User: The target is a DUF6795 domain-containing protein from Gammaproteobacteria: MFGLFKTYDVHMCSEVKGVLTLDGSPLGGIVVNRYLKFAYKLEKEDQTITNQDGSFYLPEVKIQSKIPGDMFSQESTFQLITVNYSDKSYELWRSKFPGLVELSEYKKKLSCLNGDLSSEKVNFAFQNDTDENLEFSASSICRWENDFEVYQINDDTDYFKDL

The starting design is a 63-residue minibinder: QDPYAGLSPAERAKAEARQALDALRNGDPEDYAARTGEPIDNPDDLRFYIRELLDQYKYYKSQ

Computed backbone of the complex, before any changes:
Amino acid sequence: MFGLFKTYDVHMCSEVKGVLTLDGSPLGGIVVNRYLKFAYKLEKEDQTITNQDGSFYLPEVKIQSKIPGDMFSQESTFQLITVNYSDKSYELWRSKFPGLVELSEYKKKLSCLNGDLSSEKVNFAFQNDTDENLEFSASSICRWENDFEVYQINDDTDYFKDL
Amino acid sequence: QDPYAGLSPAERAKAEARQALDALRNGDPEDYAARTGEPIDNPDDLRFYIRELLDQYKYYKSQ
Repeated sequence: MFGLFKTYDVHMCSEVKGVLTLDGSPLGGIVVNRYLKFAYKLEKEDQTITNQDGSFYLPEVKIQSKIPGDMFSQESTFQLITVNYSDKSYELWRSKFPGLVELSEYKKKLSCLNGDLSSEKVNFAFQNDTDENLEFSASSICRWENDFEVYQINDDTDYFKDL
Repeated sequence: QDPYAGLSPAERAKAEARQALDALRNGDPEDYAARTGEPIDNPDDLRFYIRELLDQYKYYKSQ
């Protein structure tokens, strides 16, 4: 029964490429932290250090599992990328990644993770590539030129009424 | 024990959104963060998380 020992790839986060600045000036030598948590159970952490031009890179993170997540639990990964600078934490990326396979929508955003520490954190939507009626969301101090719809969520928004 | 045992990914996302909304309305996002292990310790981050779970509900239903 060779199929009983099959392992599956679980994609947790795409590769990250970005530039870190403060008031437009590159920030070199800064630690960029990534925290990943799949299905409330499996945690991964890694980090990198910005180059003198402010650039940084983190590789794709995949794990091996004998059963790809719990079929009866949430199959998603919480993704958080932060920088600590002058005793303050800055969120370059906060999002919940759905499923087990890399999505081009997330890969595109994470391949251009350009953050200025003077910028405010915003909530934004980006489009599902195959279904225009679906969106993904993230929270970030970063900015994108395209597919970047900033929004606000109020306490009494009708968005929550169907719960 | 997993209170969502037996749910599909879509139904789990919706059920988790309901639980997070209850935590927001009862004014205890820090307790929610401790129970879930998520760094969601203030009302604004919790509102965003609920939005994400609803987006995931729609996504999983479309699969």

Where does it sit on the target?

Model: All structures and outcomes here are computed, and none rests on a binding measurement. The binder lays its third helix across the target's strands around R94 to P98 and E135 to S139. Binder F48 packs in the middle, among target R94, N123 and S137 to S139. On one side, the binder's first and third helices meet a target loop carrying Y159, F160 and L163, while binder Y59 and Y60 rest on target P98. Each mutant is compared with the template, the best design so far.

User: What does F48L do?

Model: It ranks far worse. Leucine keeps most of the ring's neighbors on the target and reaches I153, but loses S137. Binder E52 also drops its hydrogen bond to target S95. A smaller, branched side chain probably covers this stretch of strand less well than a flat ring.

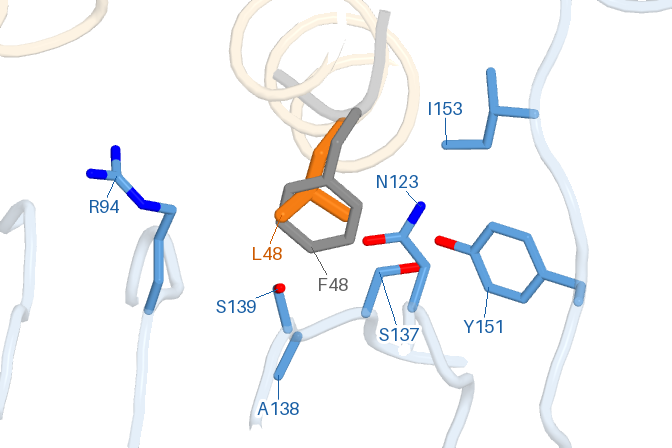
F48L beside target R94, N123 and S137 to S139, with the old side chain gray, the new one orange and target residues blue. Only one of the repeated predictions is pictured each time, with dashes for its possible hydrogen bonds; the text follows the consensus of the predictions, so the two can differ.

User: And K58R, further along the third helix?

Model: The ranking is about the same, so the template stays. Lysine only grazes target L134 and Y159, whereas arginine packs against Y159 and hydrogen-bonds to it. The added contact brings no evident benefit.

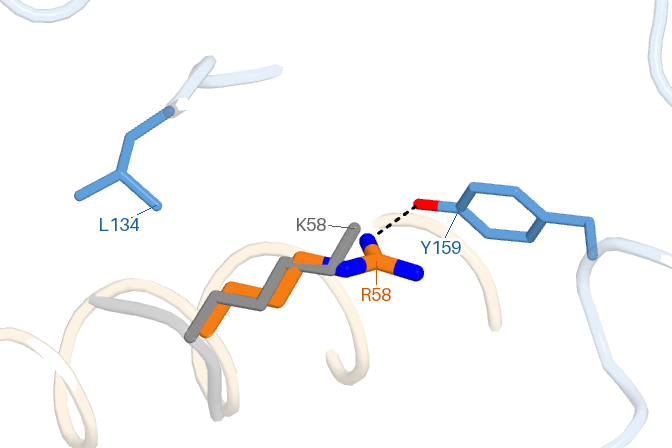
K58R with target L134 and Y159.

User: How does P39T + R47N fare?

Model: This mutant is expected to be a far weaker binder, and it has no reliable predicted placement. In the template, binder P39 sits in a loop against target F78, while R47 lies along target I153 and forms a salt bridge with D155. Asparagine is shorter and uncharged, and threonine lacks proline's rigidity. Either change could be responsible.

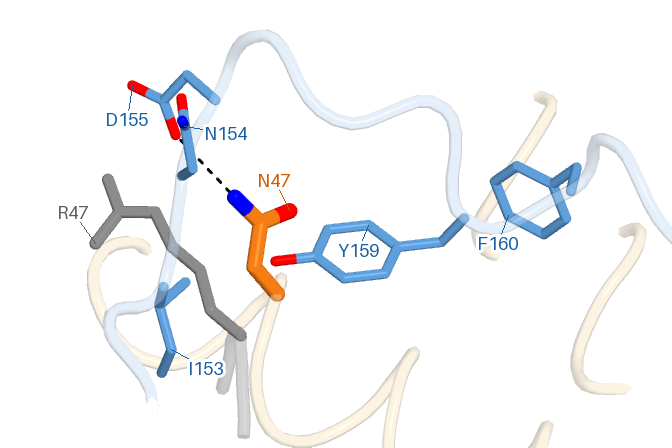
R47N with target I153, D155 and F160.

User: What about R18Y + Y60P?

Model: It also ranks far worse, with no dependable model of the complex. Binder R18, in the first helix, only brushes target L163, but Y60 packs on target P98 and hydrogen-bonds to the backbone of E75 and G99. Proline removes the ring and hydroxyl and tends to disrupt a helix. That makes Y60P the likelier cause, though the pair cannot prove it.

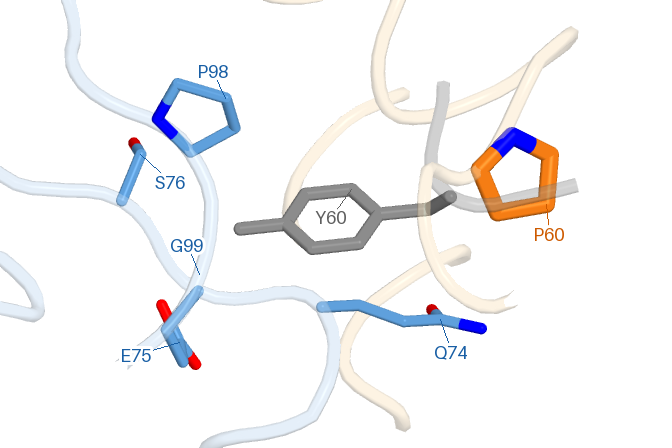
Y60P with target E75, P98 and G99.

User: What happens with E52L?

Model: E52L ranks better and becomes the template. Glutamate, in the middle of the third helix, hydrogen-bonds to target S95 and the backbone of K96. Leucine gives up those bonds but still packs against both residues and adds target S137, while binder L53 now touches K96. The inference is that a compact nonpolar side chain fits here without the cost of stripping water from a charged group.

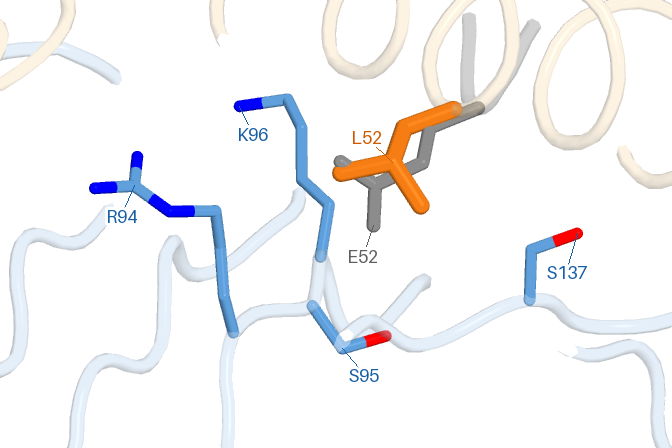
E52L with target S95, K96 and S137.

User: On that template, what does L52Y + Q56T give?

Model: A far weaker binder is expected. Tyrosine keeps target K96 but loses leucine's contacts with S95 and S137. One turn along the helix, glutamine also lies against K96, whereas the shorter threonine finds no lasting partner. Both positions lose packing, so this mutant alone cannot divide the blame.

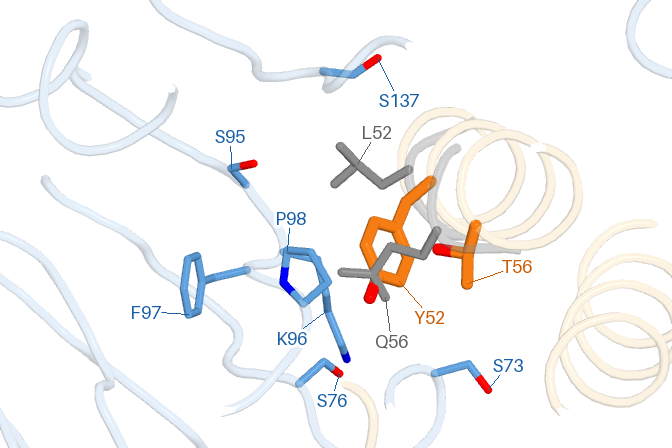
L52Y + Q56T with target S95, K96, P98 and S137.

User: And R18V + Q56Y?

Model: That pair ranks worse. Valine touches target L163, as arginine does in this template. Tyrosine at 56 trades target K96 for P98, and binder Y49 loses K96 too. Reduced packing around that lysine may matter, but the two changes are not separated.

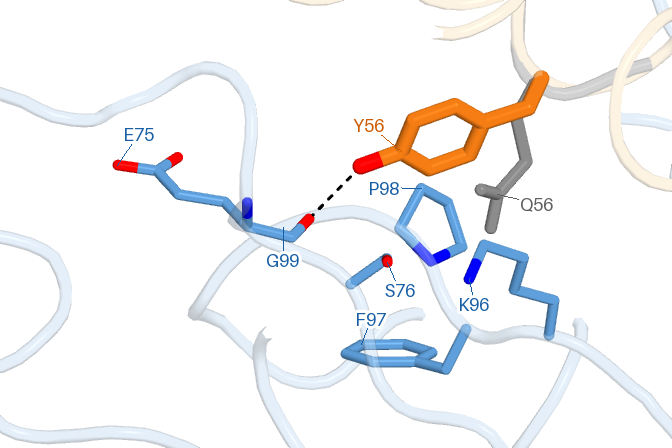
Q56Y with target K96 and P98.

User: How does D55H compare?

Model: It ranks far worse. Aspartate, on the third helix, hydrogen-bonds to target S137. Histidine loses that bond and makes only glancing contact with target E135 and F136, and binder Y60 loses its bond to the backbone of target G99. The spot seems to suit a short hydrogen-bond acceptor better than a bulkier ring.

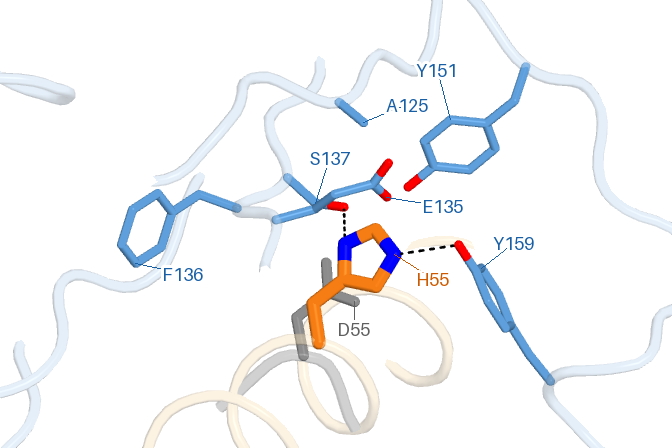
D55H with target E135, F136 and S137.

User: What is the result of L52F?

Model: The mutant is expected to be a far weaker binder. Phenylalanine packs against target S76 and K96, leaving S95 and S137. The whole binder shifts, making some new contacts, but its D45 loses the salt bridge to target K121. The ring is probably too large for the space leucine fills, so being nonpolar is not enough.

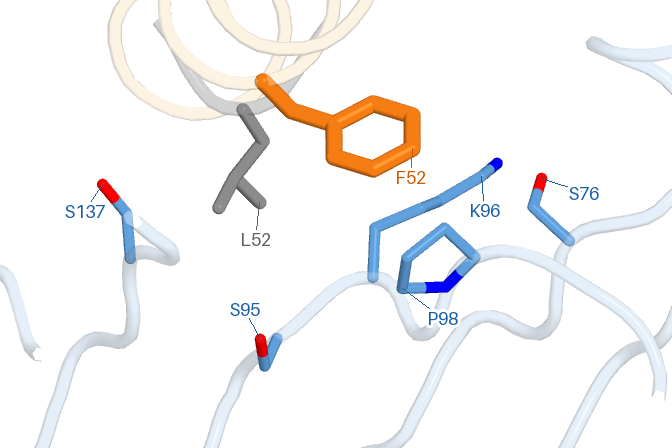
L52F with target S76, S95, K96 and S137.

User: What about D45S + Y49H?

Model: It ranks worse. Binder D45, early in the third helix, forms salt bridges with target R94 and K121, although it sits near the like-charged E91. Serine removes the repulsion along with the bridges and hardly reaches R94. Histidine at 49 largely gives up tyrosine's packing on target K96. Either loss could explain the drop.

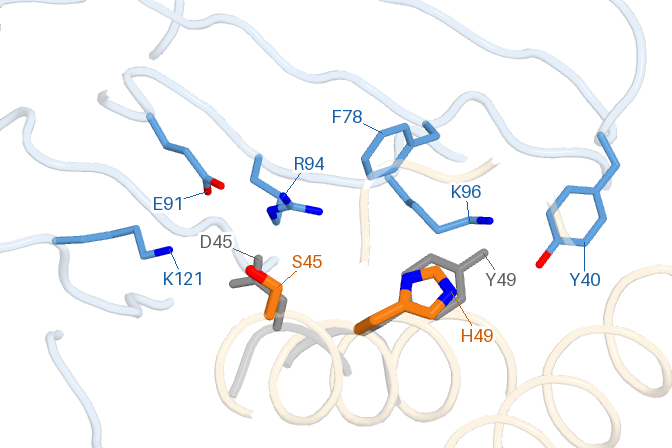
D45S + Y49H with target E91, R94, K96 and K121.

User: And T36P + Q56Y?

Model: This one ranks worse. Binder T36, in the second helix, scarcely meets the target. With proline there, its backbone hydrogen-bonds to target K37, but binder G37 loses its own bond to that residue. Tyrosine at 56 leaves target K96 for Q74, E75, S76 and P98, with hydrogen bonds to the backbone of Q74 and E75. Both mutants carrying Q56Y fall behind, which casts suspicion on it, though it is never tested alone.

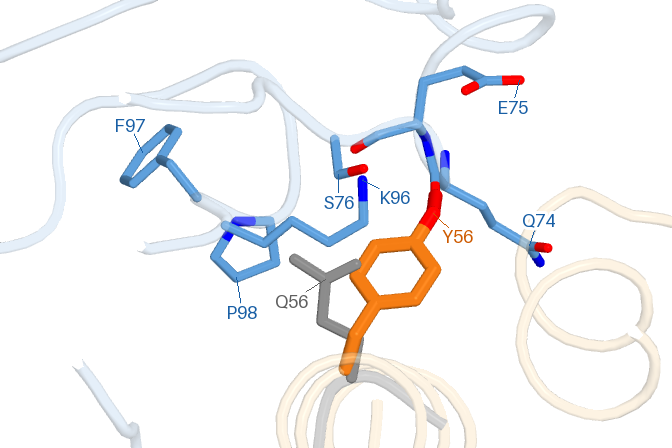
Q56Y with target Q74, E75, S76, K96 and P98.

User: What does L53F + L54I do?

Model: The ranking hardly moves, and the template is kept. Phenylalanine lies against target K96 just as leucine does. Isoleucine keeps target Y159 and L163 but loses F160, which binder L24 now touches. These third-helix positions appear to tolerate this pair of hydrophobic swaps.

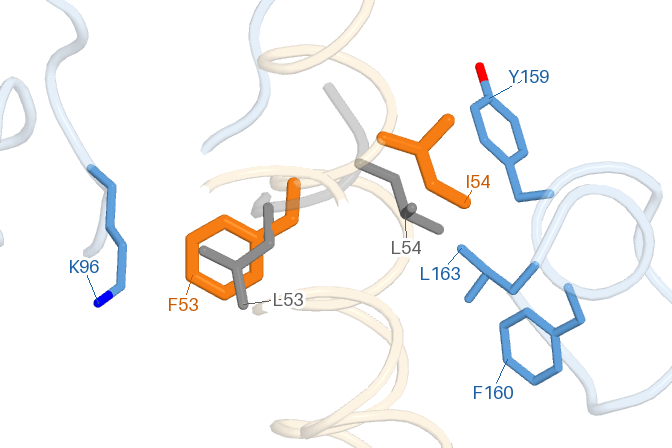
L53F + L54I with target K96, Y159, F160 and L163.

User: How does L52Y fare by itself?

Model: It ranks far worse. Leucine's packing on target S95, K96 and S137 gives way to a complex that cannot be placed with any certainty. L52Y therefore needs no help from Q56T to cause a large drop. Together with L52F, it suggests too little room for an aromatic ring here.

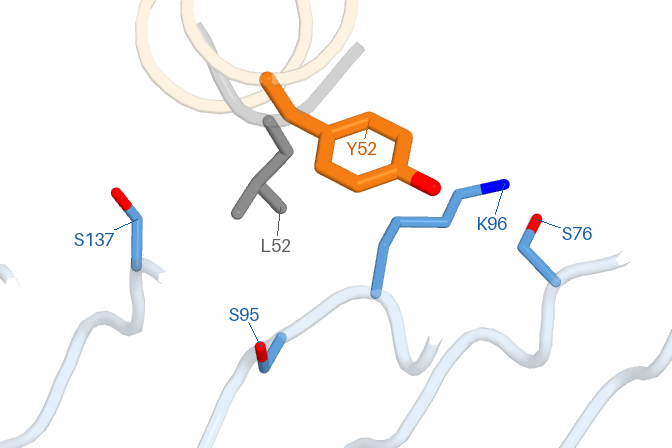
L52Y with target S95, K96 and S137.

User: What about F48W?

Model: It ranks about level with the template, which stays. Tryptophan keeps target R94, N123, A138 and S139, adds S95 and hydrogen-bonds to the backbone of A138, while losing S137 and I153. Leucine also loses S137 yet fares far worse, so a broad aromatic face seems to matter more than that particular contact.

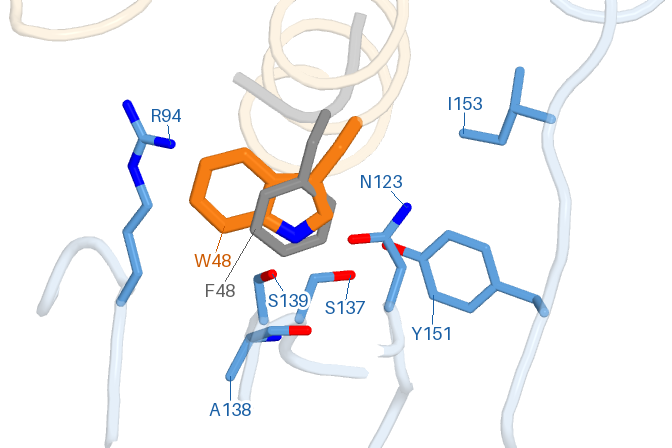
F48W with target R94, N123, A138 and S139.

User: And D45Q + R51K?

Model: This mutant is expected to be a stronger binder, and it becomes the template. Glutamine gives up the salt bridges to target R94 and K121, but still packs on R94 and replaces the repulsion with target E91 by a hydrogen bond. At 51, the previous template's arginine packs on target Y151 and Y159. Lysine keeps both, adds I153, forms a salt bridge with E135 and hydrogen-bonds to S137. Each change plausibly improves the polar fit, but the credit belongs to the pair.

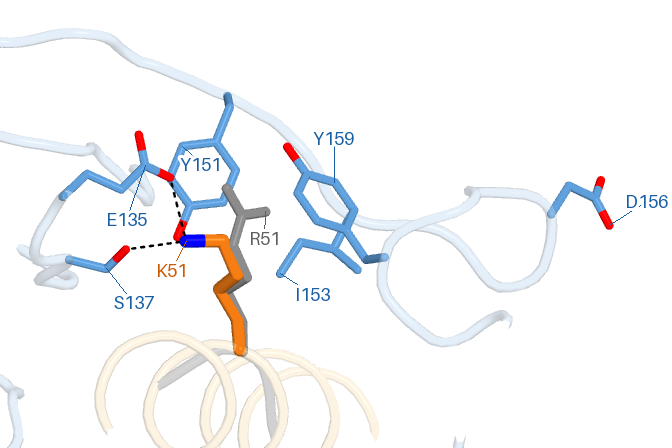
R51K with target E135, S137, Y151, I153 and Y159.

User: What does K14L do to that template?

Model: Its rank is essentially unchanged, so it is not carried forward. Lysine, in the first helix, only skims target D162 and L163, and leucine only skims L163. The position is probably too peripheral for a hydrophobic side chain to bury much surface.

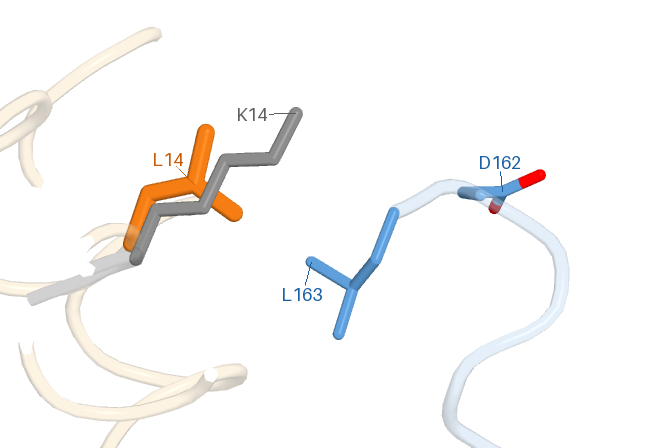
K14L with target D162 and L163.

User: And L54I alone?

Model: It ranks about the same, and the template stays. Leucine packs on target F160 and L163, and isoleucine keeps both and adds Y159. This hydrophobic patch seems to accept either shape.

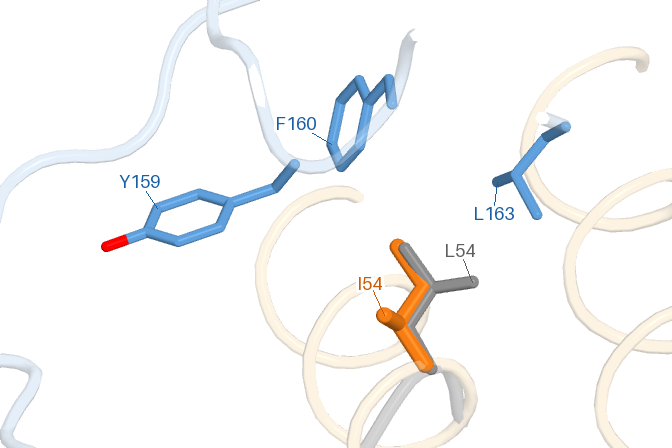
L54I with target Y159, F160 and L163.

User: Which design comes out best overall?

Model: The one carrying D45Q + R51K + E52L. It ranks far better than the starting design, and its interface is predicted with confidence. Its sequence is: QDPYAGLSPAERAKAEARQALDALRNGDPEDYAARTGEPIDNPDQLRFYIKLLLDQYKYYKSQ

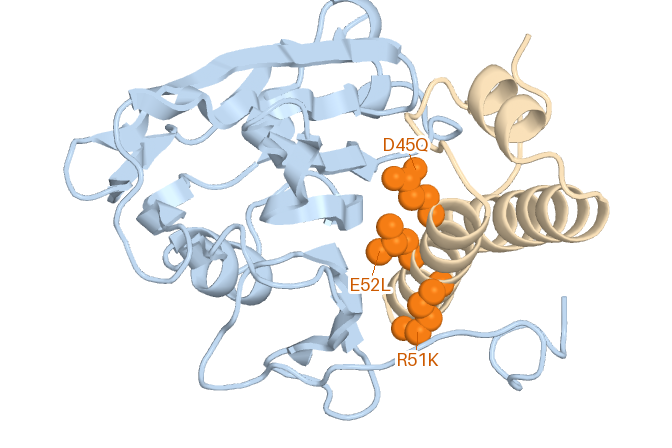
The final complex, with the target pale blue, the binder pale orange and the side chains of D45Q, R51K and E52L as orange spheres.

User: So what does this target want from a binder?

Model: The predictions favor a helix laid across the target's strands, with three binder positions showing the clearest preferences. Position 48 needs an aromatic ring, phenylalanine or tryptophan, against target R94, N123, A138 and S139. Position 52 does best with leucine, against target S95, K96 and S137. Position 55 favors aspartate, hydrogen-bonded to target S137.

Around that core, binder Q45 and K51 are favored as a pair, meeting target E91 and E135 respectively. Leucine or isoleucine at 54 suits the patch at target F160 and L163. Binder P39, R47, Y49, Q56 and Y60 are worth keeping, though the evidence comes only from paired changes. The swaps at 14 and 58 make little difference.

The predictions argue against leucine at 48, phenylalanine or tyrosine at 52 and histidine at 55, and less firmly against tyrosine at 56 and proline at 60. They favor side chains sized to their spot, since extra contacts alone often leave the ranking no better.